# Redesigning a minibinder for COMM domain-containing protein 6

Our target was the COMM domain of Xenopus laevis COMM domain-containing protein 6.

Target sequence: ELVDFHWKIGMAVSSDSCRSLNHPYVTVELKVADYSGQITSKILELTIPEFKNFHKQFKEMSAVLETV

Starting binder: SEEEYKKIIKSIFDKIDDGFEKMLKALENGIKEHEFSIKKVDVSPEKAKKAIKLLDKLEEKLKEEGFSEEDISKLRIIMEAFINN

Every structure and binding effect here was inferred by computation rather than observed.

## Round 1: Phe36Met + Ile77Tyr

We began with binder Phe36, which paired backbones with target Phe5, and binder Ile77, which touched target Lys42. The changed design ranked about level with the starting one, which remained the template. Methionine paired with target Trp7 instead, and tyrosine added target Leu30, apparently rearranging contacts without net benefit.

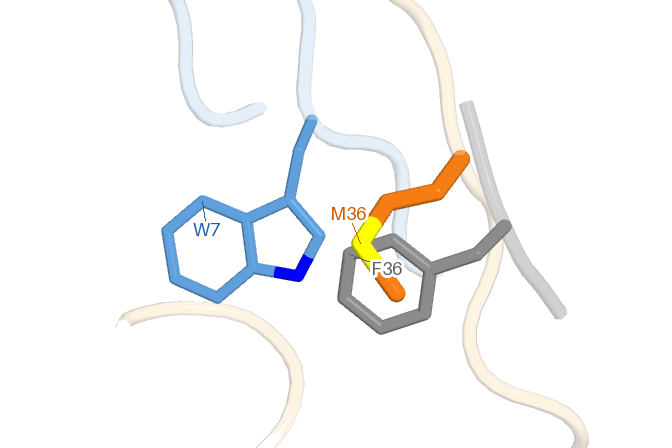
Phe36Met beside target Trp7, with the old binder overlaid on the new pose, the old side chain gray, the new orange and target residues blue. Only one of the repeated predictions is pictured each time, with dashes for its possible hydrogen bonds; the text counts only contacts that most of the models share.

## Round 2: Ile9Ser

Ile9, in the binder's first helix, rested against target Leu65. This change was predicted to weaken binding. Serine hardly reached the leucine, suggesting that a small polar group covered this greasy spot poorly.

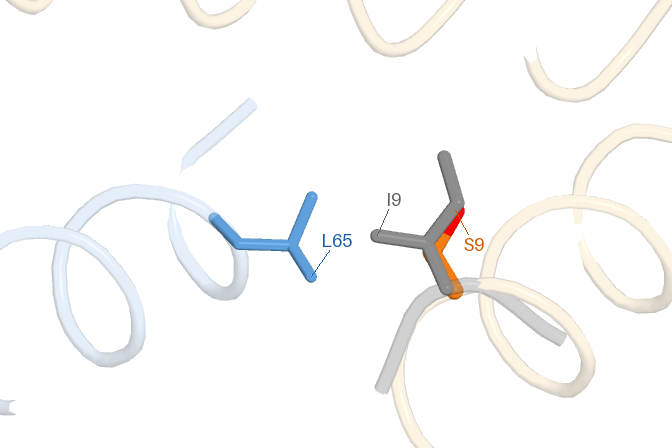
Ile9Ser overlaid beside target Leu65.

## Round 3: Lys74Arg

In the binder's third helix, Lys74 lay against target Leu46 and Phe54. Arginine ranked slightly better and entered the template. It kept both partners and added target Leu44, perhaps through its longer reach and broad, flat tip.

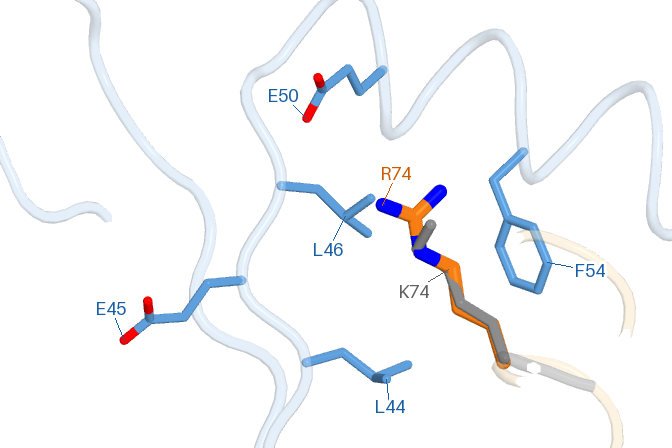
Lys74Arg among target Leu44, Leu46, Glu50 and Phe54.

## Round 4: Glu21Tyr + Leu54Phe + Arg74Phe

Binder Glu21 touched target His55 and formed a salt bridge with target Lys59. Binder Leu54 grazed target Val68, and Arg74 held the patch we just met. Together, the changes ranked worse. Binder Phe54 engaged target Leu65 and Val68, but tyrosine lost the bridge and binder Phe74 retained only target Phe54. The losses may have outweighed the gain.

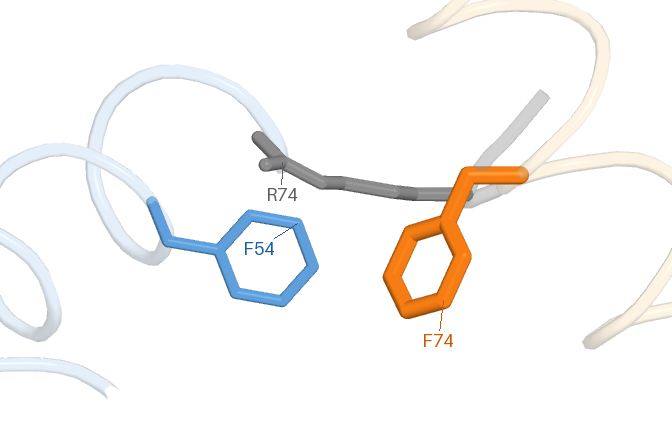
Arg74Phe overlaid beside target Phe54.

## Round 5: Lys61Leu + Asp71Phe

Lys61, in the binder's second helix, touched target Val64 and Val68, while binder Asp71 met target Phe54. The prediction was weaker binding. Leucine lost target Val68, although phenylalanine spread onto target Gln57, Phe58 and Met61. The ring may have crowded its site, but either change could have been responsible.

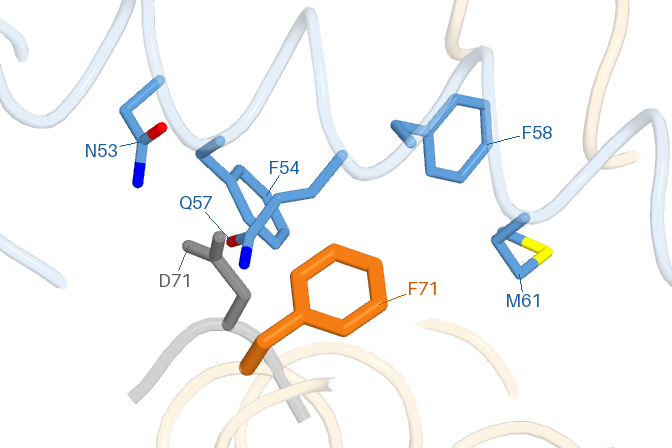
Asp71Phe among target Phe54, Gln57, Phe58 and Met61.

## Round 6: Glu21Thr + Arg74Phe

We returned to binder Glu21, bridged to target Lys59, and binder Arg74, against target Leu44, Leu46 and Phe54. The pair ranked worse. Threonine gave up the bridge, and phenylalanine lost target Leu46. Both losses echoed round 4, though we could not tell which mattered.

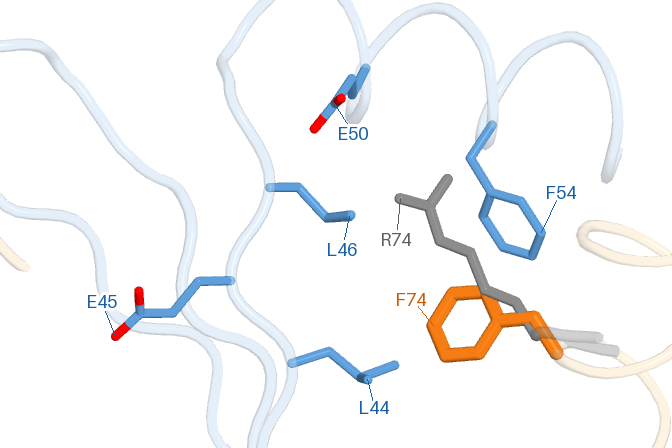
Arg74Phe among target Leu44, Leu46, Glu50 and Phe54.

## Round 7: Lys32Gln + Ile78Val

The binder's loop residue Lys32 paired backbones with target Ile9, and binder Ile78 touched target Leu44 and Phe54. The ranking hardly moved, so the template stayed. Glutamine preserved the pairing, as main-chain bonds often allow, and valine switched to target Leu30, plausibly an even hydrophobic trade.

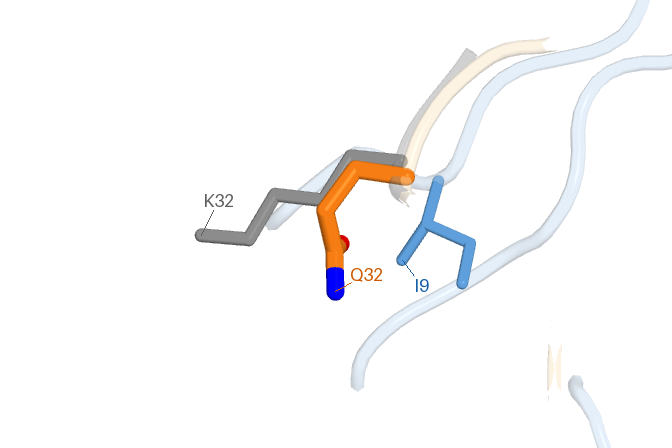
Lys32Gln beside target Ile9.

## Round 8: Lys57Arg + Leu62Ile

Binder Lys57 leaned on target Val68, and binder Leu62 on target Met61 and Val64. Predicted binding was essentially unchanged, and neither change was kept. Both replacements held the same partners, presumably because their chemistry was so similar.

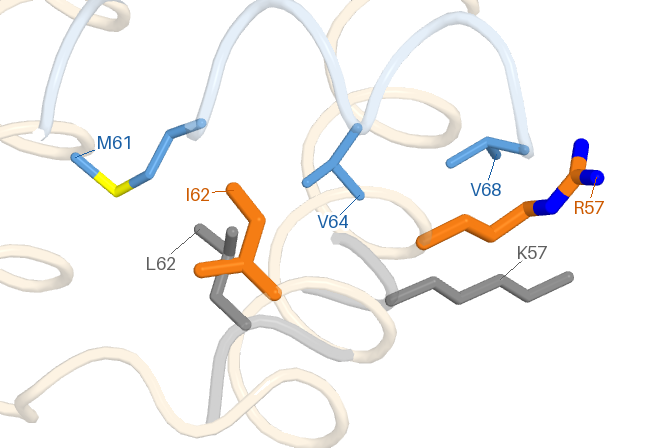
Lys57Arg + Leu62Ile beside target Met61, Val64 and Val68.

## Round 9: Met23Trp

Met23, in the binder's first helix, sat among target Phe5, Trp7 and Phe51. How did another aromatic fare there? It ranked worse. Tryptophan reached target Ile9, Val26 and Ile48 but left Phe5. A flexible chain may have fitted this pocket more comfortably than a bulky, rigid ring.

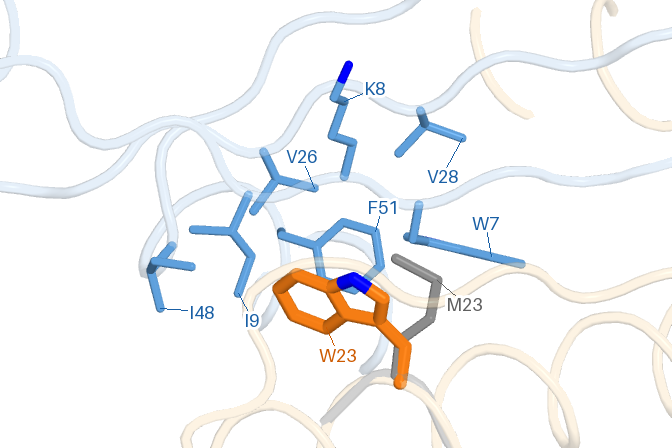
Met23Trp among target Trp7, Ile9, Val26, Ile48 and Phe51.

## Round 10: His34Gly

On the binder's strand, His34 lay against target Trp7 and paired with its backbone. The change was predicted to strengthen binding and joined the template. Glycine kept only the backbone bond, while binder Phe36 gained contact with that tryptophan. Removing bulk may have let neighbors settle. Notice that the gain came despite losing binder Glu21's salt bridge, so that bridge seemed dispensable.

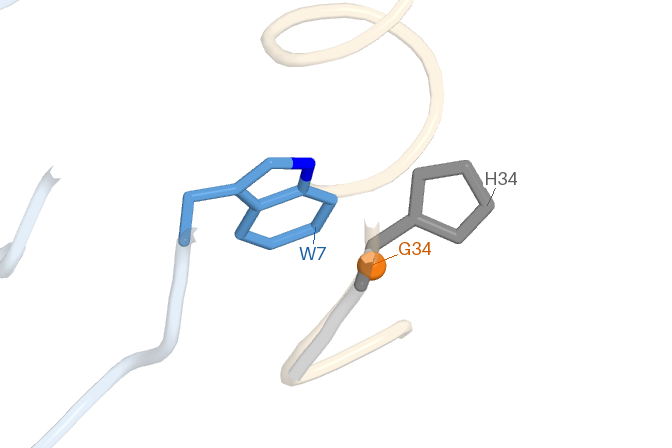
His34Gly beside target Trp7.

## Round 11: Gly34Phe + Ile77Glu

Binder Gly34 now held the backbone of target Trp7, and binder Ile77 still touched target Lys42. This combination ranked far worse. The binder shifted, and its Phe34 paired with target Ala12 and Val13 instead, while glutamate formed a salt bridge with target Lys42. The ring probably disrupted strand alignment, although it was never tested alone.

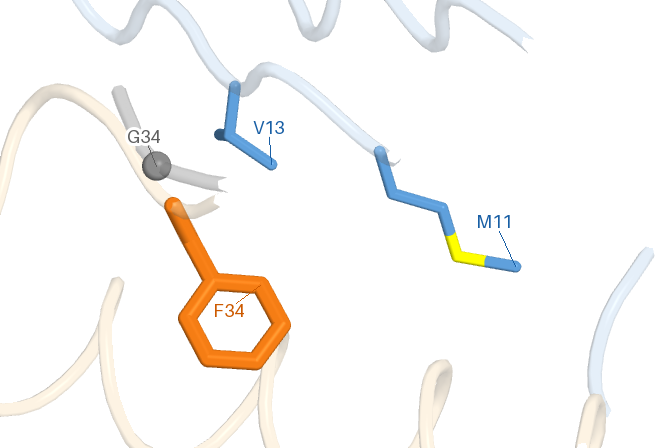
Gly34Phe overlaid beside target Met11 and Val13.

## Round 12: Arg74Ile + Phe82Leu

Here binder Arg74 touched target Leu46 and Phe54, and binder Phe82 covered target Val3 and Phe5. The design ranked about even and was set aside. Isoleucine exchanged target Leu46 for Leu44, and the new leucine kept only target Val3. Apparently, neither arginine nor its Leu46 contact was essential.

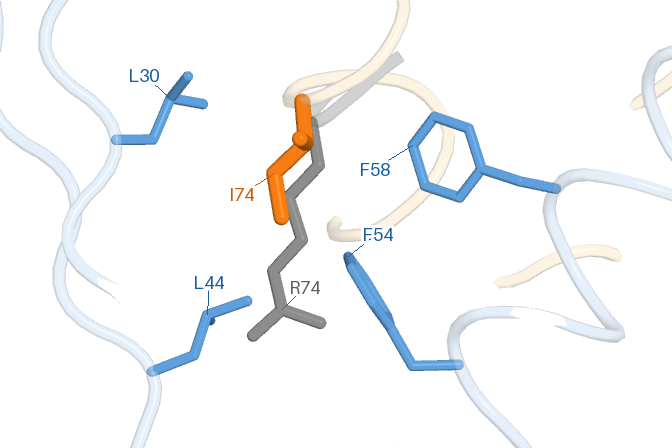
Arg74Ile overlaid among target Leu30, Leu44, Phe54 and Phe58.

## Round 13: Leu27Ile + Lys39Glu

Binder Leu27 nestled against target Trp7 and Ile9, while Lys39, on the binder's strand, only brushed target Glu1 and Leu2. A slightly better ranking brought both changes into the template. Isoleucine kept the same partners, and glutamate settled against target Leu2. That closer contact may have helped, though the contributions were not separated.

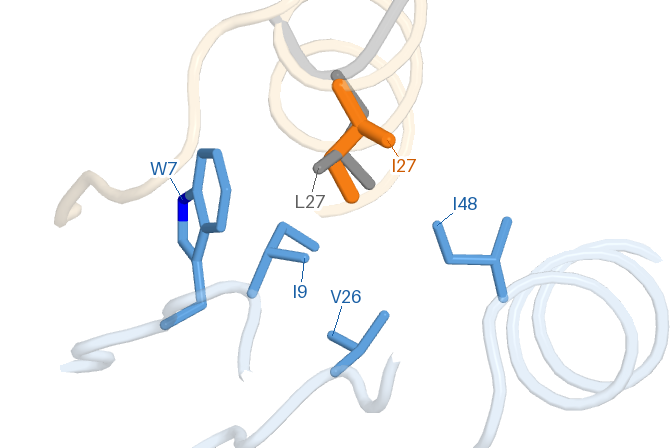
Leu27Ile among target Trp7, Ile9, Val26 and Ile48.

## Round 14: Ile9Leu + Ser68Asp + Asp71Asn

Binder Ile9 touched target Leu65, binder Ser68 sat in a loop without a consistent partner, and binder Asp71 met target Phe54 and Gln57. The trio was predicted to strengthen binding slightly and was kept. Leucine preserved the hydrophobic contact, aspartate hydrogen-bonded to target Asn53, and both its backbone and the new asparagine bonded to target Gln57. This polar network was a plausible source of the gain, but no change was isolated.

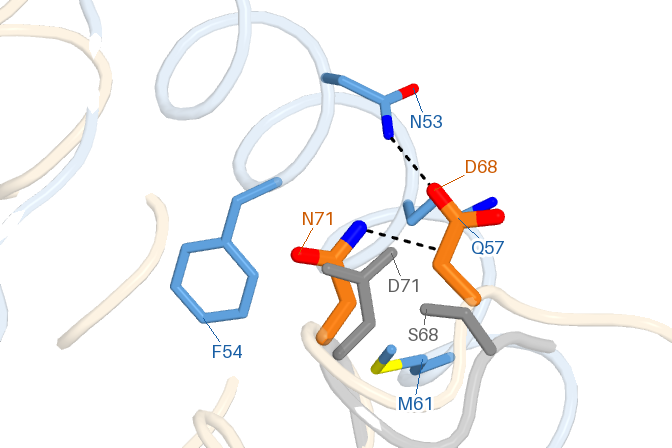
Ser68Asp + Asp71Asn among target Asn53, Phe54, Gln57 and Met61.

## Round 15: Ile72Leu

Ile72, in the binder's third helix, only skimmed target Met61. The ranking held steady, as did the template. Leucine was similarly distant, probably too peripheral to matter.

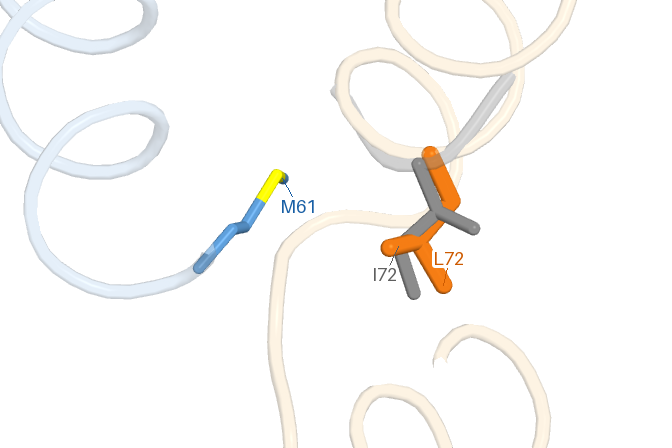
Ile72Leu beside target Met61.

## What this target wanted from a binder

The best design came from round 14 and ranked far better than the start. It carried Ile9Leu + Leu27Ile + His34Gly + Lys39Glu + Ser68Asp + Asp71Asn + Lys74Arg.

Final binder: SEEEYKKILKSIFDKIDDGFEKMLKAIENGIKEGEFSIEKVDVSPEKAKKAIKLLDKLEEKLKEEGFDEENISRLRIIMEAFINN

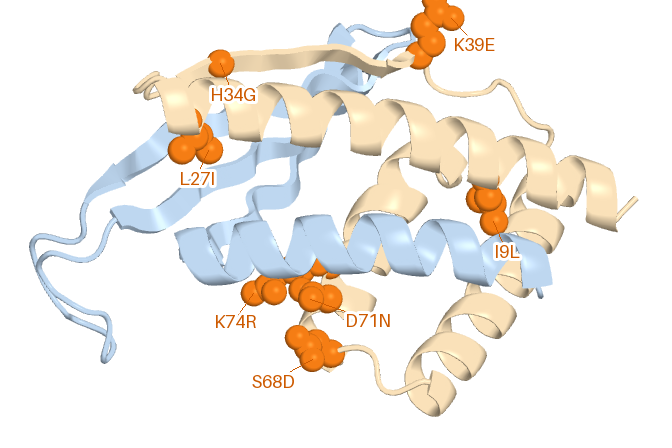
The final complex, with the target pale blue, the binder pale orange and side chains differing from the start as orange spheres.

So what did the predictions favor? First, backbone pairing between binder positions 32 to 40 and the target's first nine residues, with glycine at binder position 34 opposite target Trp7.

Second, they favored hydrophobic cover. Binder Phe13, Phe20, Leu24, Leu58, Phe67 and Leu75 lined the target's helical surface from Phe51 to Leu65, although none was varied. Among tested binder positions, 9 suited leucine or isoleucine, while methionine at 23 and isoleucine at 27 covered target Trp7. Arginine had a slight edge over lysine at 74, and aspartate at 68 with asparagine at 71 offered hydrogen bonds to target Asn53 and Gln57.

Finally, the predictions argued against serine at binder position 9 and tryptophan at 23. From combined changes only, they also cautioned against replacing binder Glu21 with tyrosine or threonine, and against phenylalanine at 71, 74 and especially 34.